# Side-chain changes in a nanobody against a MarR-type protein

The target is an HTH marR-type domain-containing protein.

Target sequence: MVCFGVYSASHAFTQAYRRVLAPWKLTYPQYLVIVALGEQEPRSVKELGEELFLDSGTLSPLIRRLEARGVVSRSRSPHDERVVEVALTDDGRALRSELSVVGAEIARCTGLTEEKARMLLDVVHDLNRVMRTTDEAIAS

Starting nanobody, numbered sequentially along the chain: QVQLVESGGALVQPGGSLRLSCAASGFTVSSYPMRWYRQAPGKEREWVAGMPLSEKWASYEDSVKGRFTISRDDARNTVYLQMNSLKPEDTAVYYCNVEYGGSYWGQGTQVTVSS

Predicted structure:
Amino acid sequence: MVCFGVYSASHAFTQAYRRVLAPWKLTYPQYLVIVALGEQEPRSVKELGEELFLDSGTLSPLIRRLEARGVVSRSRSPHDERVVEVALTDDGRALRSELSVVGAEIARCTGLTEEKARMLLDVVHDLNRVMRTTDEAIAS
Amino acid sequence: QVQLVESGGALVQPGGSLRLSCAASGFTVSSYPMRWYRQAPGKEREWVAGMPLSEKWASYEDSVKGRFTISRDDARNTVYLQMNSLKPEDTAVYYCNVEYGGSYWGQGTQVTVSS
């Protein structure tokens, strides 16, 4: 029952993040955008969508809400004015640093060792890569 | 051992004010995000306010925003909920909560708003 196992685990993670993120009033996708920008900024909306597996219809409103909170800023790329880039503000970088406690709490509540987490991540990355490549081939 | 003890609940008239306290032990409140929830009779427990590590990012459920203020006293290891302009729909048992390798709750404190 691999498919149900993945579905069930995904639901469990979503509920855990909802509880742990409640003090910041952040959704899980908002948290992921902040984390991704903390790894590398600025990023285009397209780049964020590719990394996070989120379409622009989901990302654009989410980024607007983060901008309204003063967490991110949007600007046109100096290399291509048609490209909108997203970066953390000074407040957003401080928030990102503070959010490190979220990862620690999720690690505690899952009970995964570093080894098991790495193994799980490798399997899930392979599955995502194969399934998303198949979808693209069919759609063409 | 993690313990949370709420206090300050009372009967008040509409438009009144109360301050709830959550005294914590077994962990430092400045190091872990703290939360206030409430549960009205026959309803599910609902999130009310959150105290992240920085007070700058304190957050509130929409119906209490502007009326309730969460704050923290690190020296007393205590979190507060200042409740102003109280309405009958604020009547509930109020709980504080921390996620510390598990979910920990206090016993709750009753707030009743009625004329």
């Amino acid at each position: 029952m691999v498919c149900f196992g993945v579905y069930s685990a995904s639901h469990a993670f979503t509920q855990a993040y909802r509880r742990v993120l409640a003090p910041w009033k952040l959704t899980y996708p908002q948290y992921l955008v902040i984390v991704a920008l903390g790894e590398q900024e600025p990023r285009s909306v397209k780049e964020l969508g590719e990394e996070l597996f989120l379409d622009s219809g989901t990302l654009s409103p989410l980024i607007r809400r983060l901008e309204a909170r003063g967490v991110v800023s949007r600007s046109r790329s100096p290399h291509d004015e048609r490209v909108v880039e997203v970066a953390l503000t000074d407040d957003g970088r401080a928030l990102r640093s503070e959010l490190s406690v979220v990862g620690a709490e999720i690690a505690r509540c899952t009970g995964l060792t570093e080894e098991k987490a790495r193994m799980l991540l490798d399997v899930v990355h392979d599955l995502n890569r194969v399934m998303r490549t198949t979808d693209e081939a069919i759609a063409s | 051992q993690v313990q949370l003890v709420e206090s300050g609940g009372a009967l008040v008239q509409p438009g009144g004010s109360l301050r709830l306290s959550c005294a914590a032990s077994g962990f430092t409140v400045s190091s872990y995000p703290m939360r206030w929830y409430r549960q009205a009779p026959g309803k599910e427990r609902e999130w009310v306010a959150g105290m992240p590590l920085s007070e700058k990012w304190a957050s509130y459920e929409d119906s209490v925003k502007g009326r309730f203020t969460i704050s923290r006293d690190d020296a007393r290891n205590t979190v507060y909920l200042q409740m102003n302009s109280l309405k009958p729909e604020d009547t509930a048992v109020y709980y504080c909560n921390v996620e510390y390798g598990g979910s920990y709750w206090g016993q709750g404190t009753q707030v009743t708003v009625s004329s």

Every structure and every verdict on binding here comes from computation rather than experiment.

## Glutamine in place of Pro33

The binder's Pro33, in CDR1, rests against the target's Pro23, Trp24 and Val101. What does glutamine do here?

It is predicted to weaken binding sharply, leaving no credible bound arrangement. A flexible, polar side chain probably suits this nonpolar patch poorly.

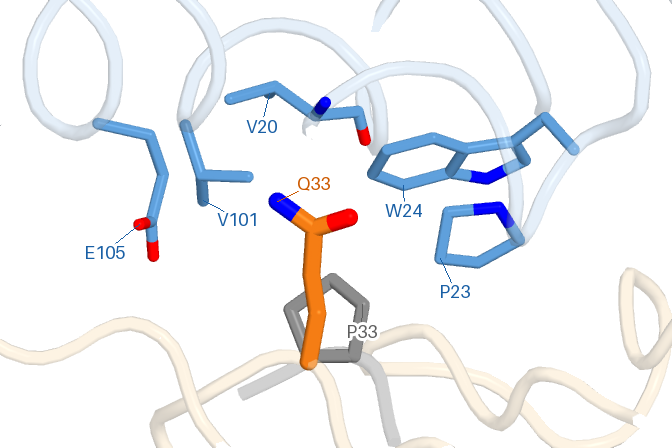
Glutamine in place of Pro33 near the target's Pro23, Trp24 and Val101, with the old side chain gray, the new one orange and target residues blue. The close-ups each come from a single predicted structure, whose polar contacts are dashed; the text goes by what most predictions agree on, which may be fewer bonds.

## Phenylalanine in place of Met34

Next along CDR1, Met34 only grazes the target's Pro23. How does phenylalanine compare?

Predicted affinity falls. The ring makes the same marginal contact, so the interface offers no explanation; the cost may lie within the nanobody's own fold.

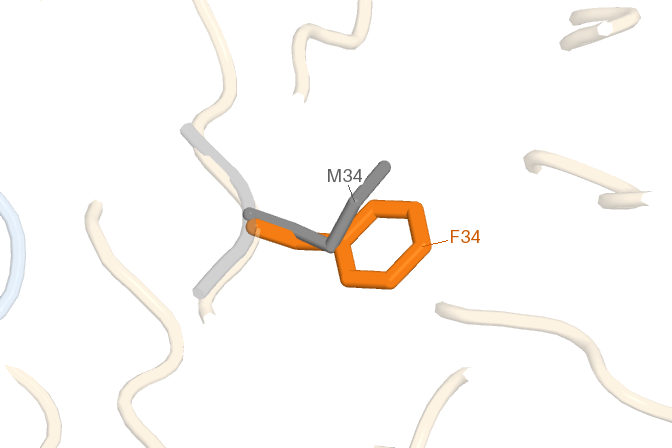
Phenylalanine in place of Met34, with no target residue near enough to draw.

## Arginine in place of Pro33

What if arginine takes over Pro33's spot against the target's Pro23, Trp24 and Val101?

The mutant underperforms badly in silico and cannot be placed reliably on the target. Burying a long, charged side chain among nonpolar groups is likely costly.

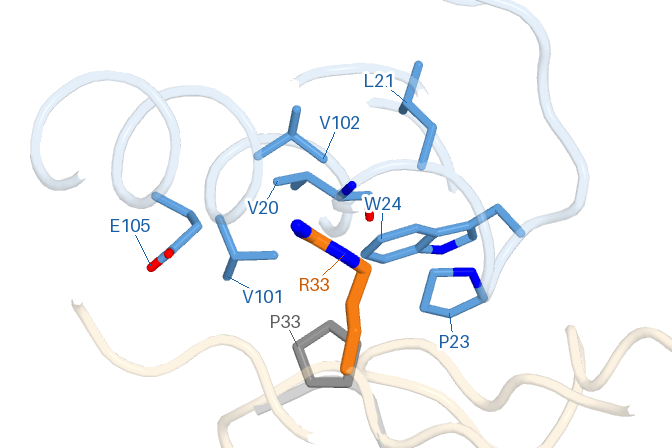
Arginine in place of Pro33, overlaid on the earlier pose near the target's Pro23, Trp24 and Val101.

## Arginine in place of Gly50

Gly50, in CDR2, just brushes the target's Pro23. What follows from putting arginine there?

The change is predicted to be strongly deleterious, with no dependable complex. Glycine has no side chain, and the close approach to Pro23 may leave no room for one.

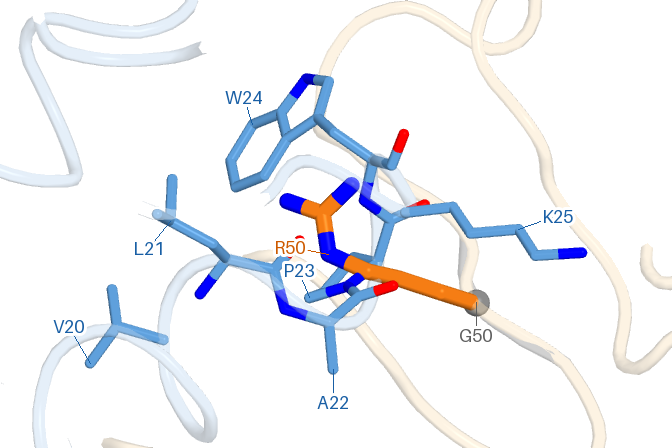
Arginine in place of Gly50, overlaid on the earlier pose near the target's Ala22, Pro23 and Trp24.

## Isoleucine in place of Arg35, lysine in place of Trp57

Arg35, in CDR1, hydrogen-bonds to the backbone of the target's Arg19 and Val20 and touches Pro23. Trp57, in CDR2, lies against the target's Trp24, Val71, Asp91 and Leu95. How do isoleucine at 35 and lysine at 57 fare together?

Predicted affinity falls steeply, and no convincing pose emerges. The pair gives up both arginine's hydrogen bonds and a broad aromatic surface, so neither change can be blamed alone.

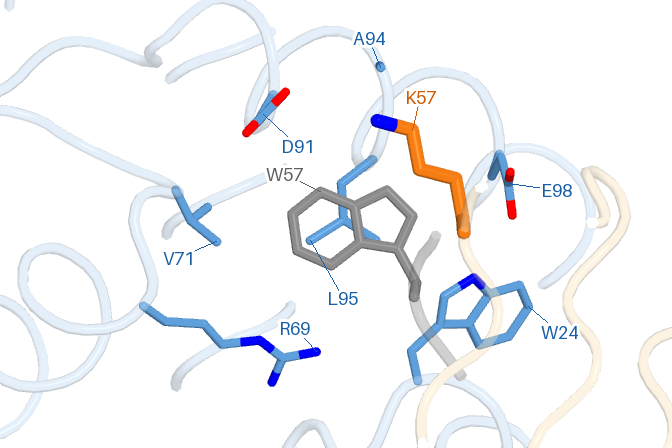
Lysine in place of Trp57, one of the two changes, near the target's Trp24, Val71, Asp91 and Leu95.

## Tryptophan in place of Pro52

Pro52, in CDR2, nestles against the target's Pro23 and Trp24. What is the effect of tryptophan here?

It is predicted to weaken binding greatly, and the docking becomes uncertain. The large indole may crowd the site, and the loop also loses proline's backbone restraint.

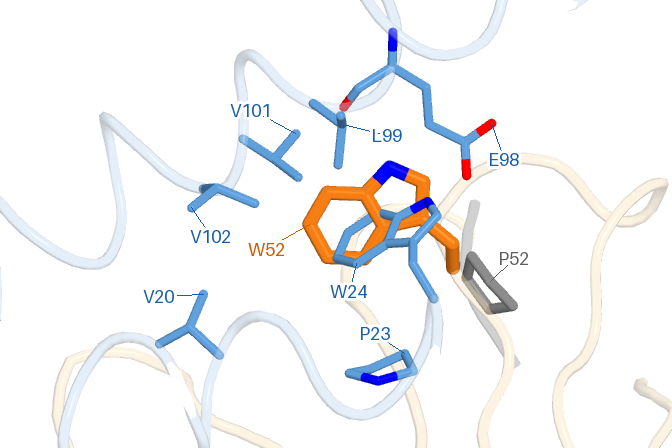
Tryptophan in place of Pro52, overlaid on the earlier pose near the target's Pro23, Trp24 and Val101.

## Phenylalanine in place of Trp57

Trp57 spans the target's Trp24, Val71, Asp91 and Leu95. What happens with phenylalanine's smaller ring?

This mutant outperforms the start in silico and becomes the best design so far. Phe57 lies against the target's Ala94, Leu95 and Glu98, and may fit that helical surface more neatly. Elsewhere, the binder's Tyr100 gains a backbone hydrogen bond to the target's Glu105, while its Lys56 loses some contact with Asp91.

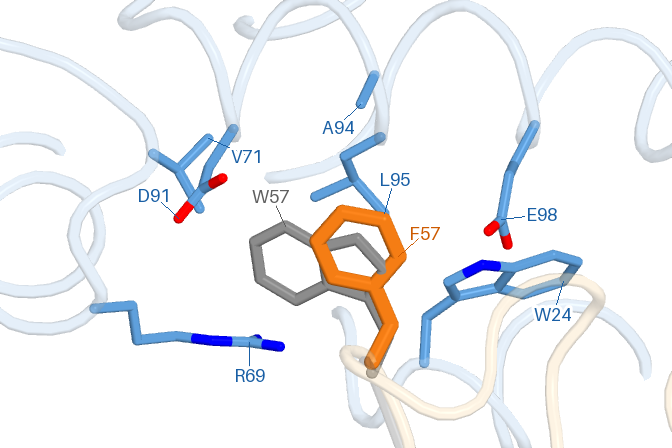
Phenylalanine in place of Trp57 near the target's Trp24, Ala94, Leu95 and Glu98.

## Alanine in place of Gly50

With Phe57 carried forward, Gly50 still skims the target's Pro23. What does one added methyl group do?

Alanine is predicted to be deleterious. It does touch Pro23, and the binder's Lys56 reaches the target's Ala94. However, the binder's Arg35 and Ser54 lose hydrogen bonds to Val20 and Glu98 respectively, and its Trp47 leaves Ala22. Even a methyl seems to act as a wedge, consistent with arginine's larger penalty.

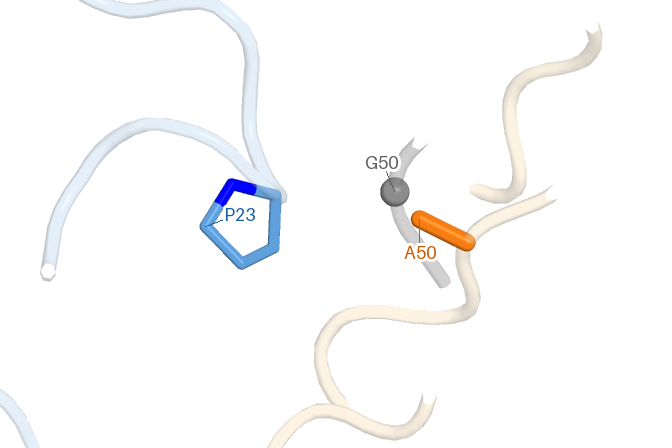
Alanine in place of Gly50 beside the target's Pro23.

## Tyrosine in place of Glu99, histidine in place of Gly102

In CDR3, Glu99 sits against the target's like-charged Glu105, and in the starting model it forms a salt bridge with Arg19. The binder's Gly102 hardly meets Glu105. Where do tyrosine at 99 and histidine at 102 lead?

Predicted affinity falls below that of the best design so far. Tyr99 hydrogen-bonds to the target's Arg19 and touches Val20 and Cys109, but His102 finds no lasting partner, and the binder's Tyr100 loses its backbone bond to Glu105. Losing that bond and the charge at 99 may outweigh any relief from repulsion, though the two changes cannot be separated.

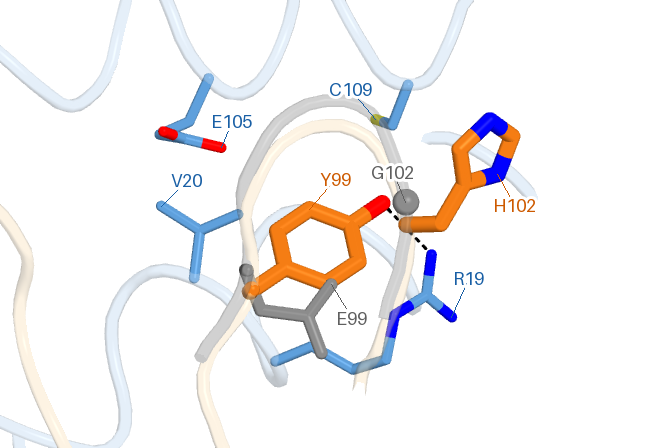
Tyrosine in place of Glu99 and histidine in place of Gly102, with the target's Arg19, Val20, Glu105 and Cys109.

## Aspartate in place of Ser59, methionine in place of Tyr100

Ser59, in CDR2, hydrogen-bonds to the backbone of the target's Pro23 and touches Lys25, while the backbone of Tyr100 bonds to Glu105. What comes of aspartate at 59 with methionine at 100?

The pair underperforms in silico. Asp59 forms a salt bridge with Lys25, but both earlier hydrogen bonds go, and Met100 only skims the target's Arg108. The nanobody shifts: its Leu53 and Lys56 gain contacts, while Arg35 loses its hold on the target's Arg19, Val20 and Pro23. One new salt bridge apparently cannot repay those losses, whichever change causes them.

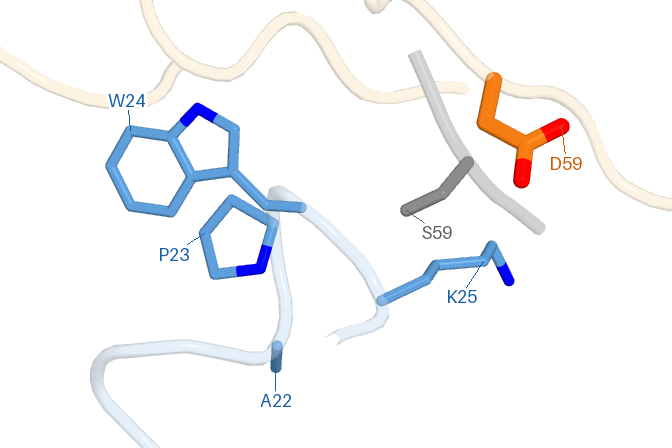
Aspartate in place of Ser59, one of the two changes, near the target's Pro23 and Lys25.

## Tryptophan in place of Pro33

In the best design so far, Pro33 contacts the target's Pro23 and Trp24. How does an aromatic side chain fare here?

Tryptophan is predicted to be severely deleterious, with no trustworthy binding mode. Alongside glutamine and arginine, this suggests that size and shape matter as well as polarity.

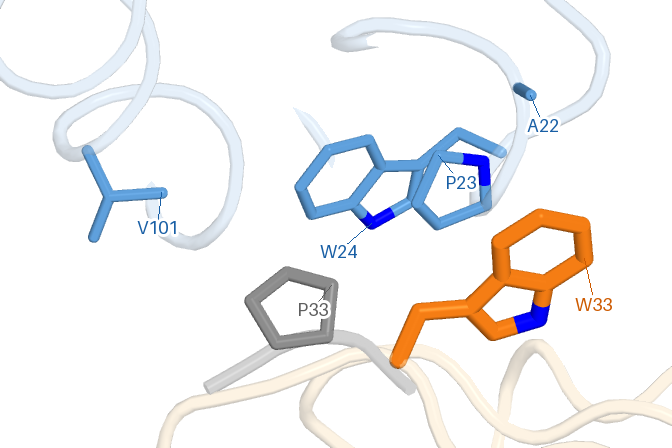
Tryptophan in place of Pro33 near the target's Pro23, Trp24 and Val101.

## Leucine in place of Phe57

Phe57 covers the target's Ala94, Leu95 and Glu98. What does leucine, also hydrophobic, do there?

Predicted affinity plunges, and the model no longer settles on a complex. The site appears to need a flat aromatic face, which tryptophan and phenylalanine offer but leucine and lysine lack.

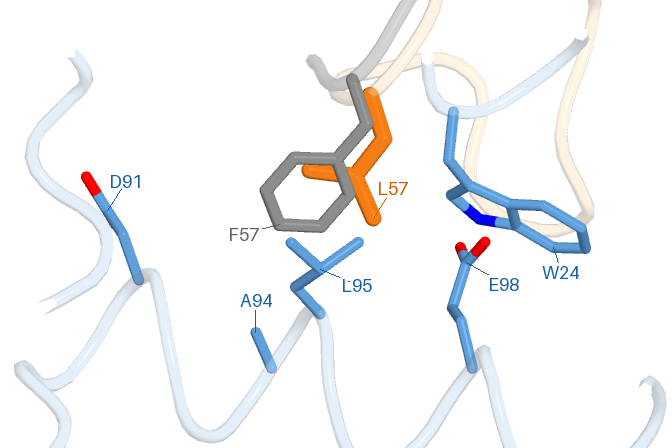
Leucine in place of Phe57 near the target's Ala94, Leu95 and Glu98.

## Valine in place of Arg35

Arg35 bonds to the backbone of the target's Arg19 and Val20 and leans on Pro23. What if valine stands there instead?

Valine is predicted to strengthen binding, and this mutant becomes the best design so far. Val35 sits against the target's Ala22 and Pro23. The binder's Trp47 trades packing against Ala22 for a hydrogen bond to its backbone, and Glu99 reaches Val20, although Pro52 loses touch with Pro23 and Ser59 with Lys25.

A compact nonpolar group may suit this surface better than a partly buried charge. The earlier isoleucine mutant therefore probably suffers from its lysine at 57, though isoleucine is never tested alone.

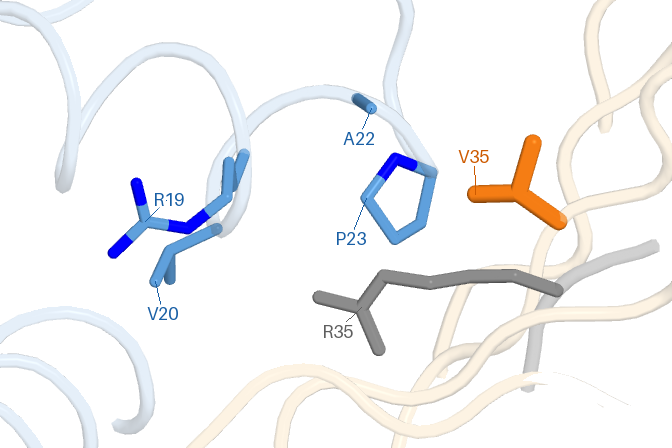
Valine in place of Arg35 near the target's Arg19, Val20, Ala22 and Pro23.

## Valine in place of Pro33

With Val35 and Phe57 retained, Pro33 still meets the target's Pro23 and Trp24. How does similarly sized valine compare?

It is predicted to weaken binding, less drastically than the larger replacements. Val33 touches the same two residues, so contacts do not explain the drop. Proline's rigid ring may help shape the loop.

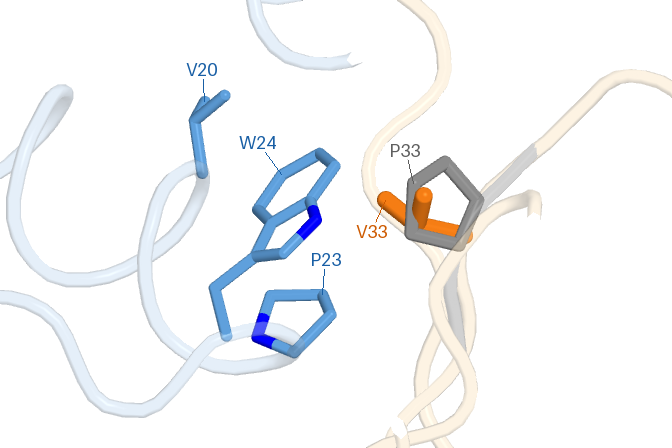
Valine in place of Pro33 near the target's Val20, Pro23 and Trp24.

## Isoleucine in place of Pro52

The binder's Pro52 now rests against the target's Trp24. What is the result of isoleucine here?

The mutant underperforms by a wide margin in silico, and its placement is unreliable. As with tryptophan, hydrophobicity seems no substitute for proline's compact shape and constrained backbone.

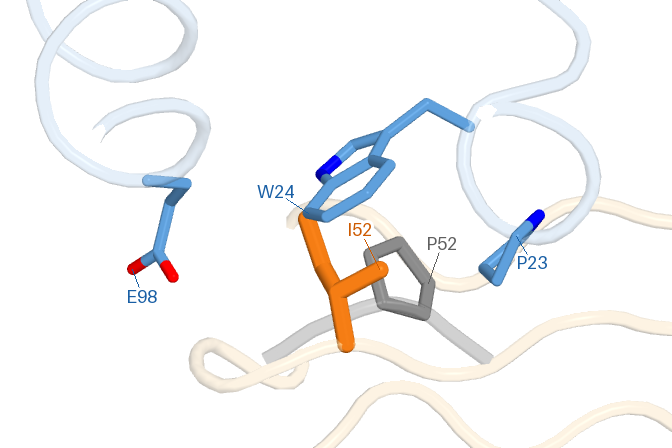
Isoleucine in place of Pro52 near the target's Pro23, Trp24 and Glu98.

## Asparagine in place of Tyr32, leucine in place of Tyr100

Tyr32, in CDR1, lightly brushes the target's Glu105 and Arg108. Tyr100 lies against Arg108 and bonds to Glu105 through its backbone. What do asparagine at 32 and leucine at 100 do together?

Predicted affinity rises, and both changes are kept. Asn32 makes no persistent target contact, while Leu100 preserves the backbone bond that the methionine-containing mutant lacks. No new contact explains the gain, and neither change can take sole credit.

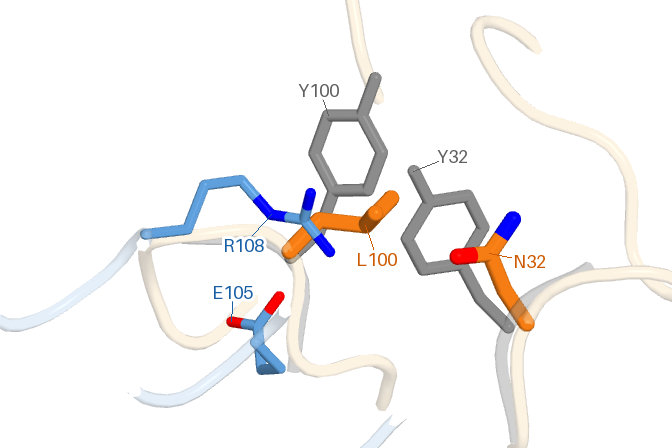
Leucine in place of Tyr100 and asparagine in place of Tyr32, with the target's Glu105 and Arg108.

## What this target wants from a binder

The overall best design carries Asn32, Val35, Phe57 and Leu100. It is predicted to bind far better than the start, with a confidently modelled interface.

Final sequence: QVQLVESGGALVQPGGSLRLSCAASGFTVSSNPMVWYRQAPGKEREWVAGMPLSEKFASYEDSVKGRFTISRDDARNTVYLQMNSLKPEDTAVYYCNVELGGSYWGQGTQVTVSS

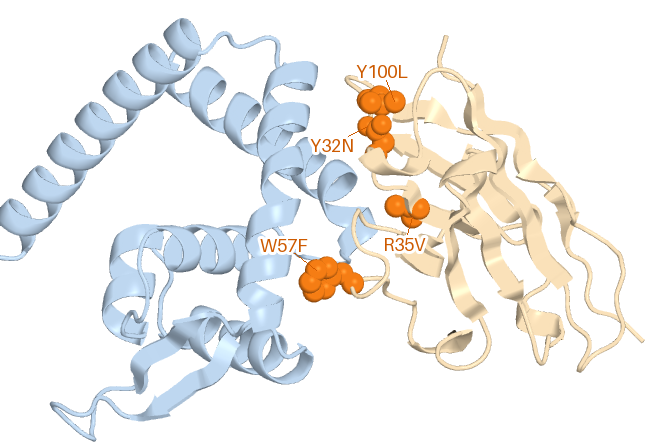
The final complex, with the target pale blue, the binder pale orange and the side chains that differ from the start as orange spheres.

The predictions favor a close, compact fit around the target's Ala22, Pro23 and Trp24: proline at binder positions 33 and 52, glycine at 50 and a small hydrophobic valine at 35. Position 57 does best with an aromatic ring, preferably phenylalanine, against the target's Asp91, Ala94, Leu95 and Glu98.

Polar contacts surround this core in the model. The binder's Lys56 and Glu99 pair with the target's Asp91 and Arg19 respectively, and its Trp47 bonds to the backbone of Ala22. Binder backbone groups supply further hydrogen bonds: Leu53 and Ser54 to Glu98, Tyr60 to Lys25, and Leu100 and Gly101 to Glu105. The tyrosines at 32 and 100 appear dispensable.

The predictions argue against bulk or charge at 33 and 50, replacing Pro52, phenylalanine at 34 and a nonaromatic residue at 57. They also disfavor new side-chain contacts that come at the expense of the surrounding hydrogen bonds without restoring the fit.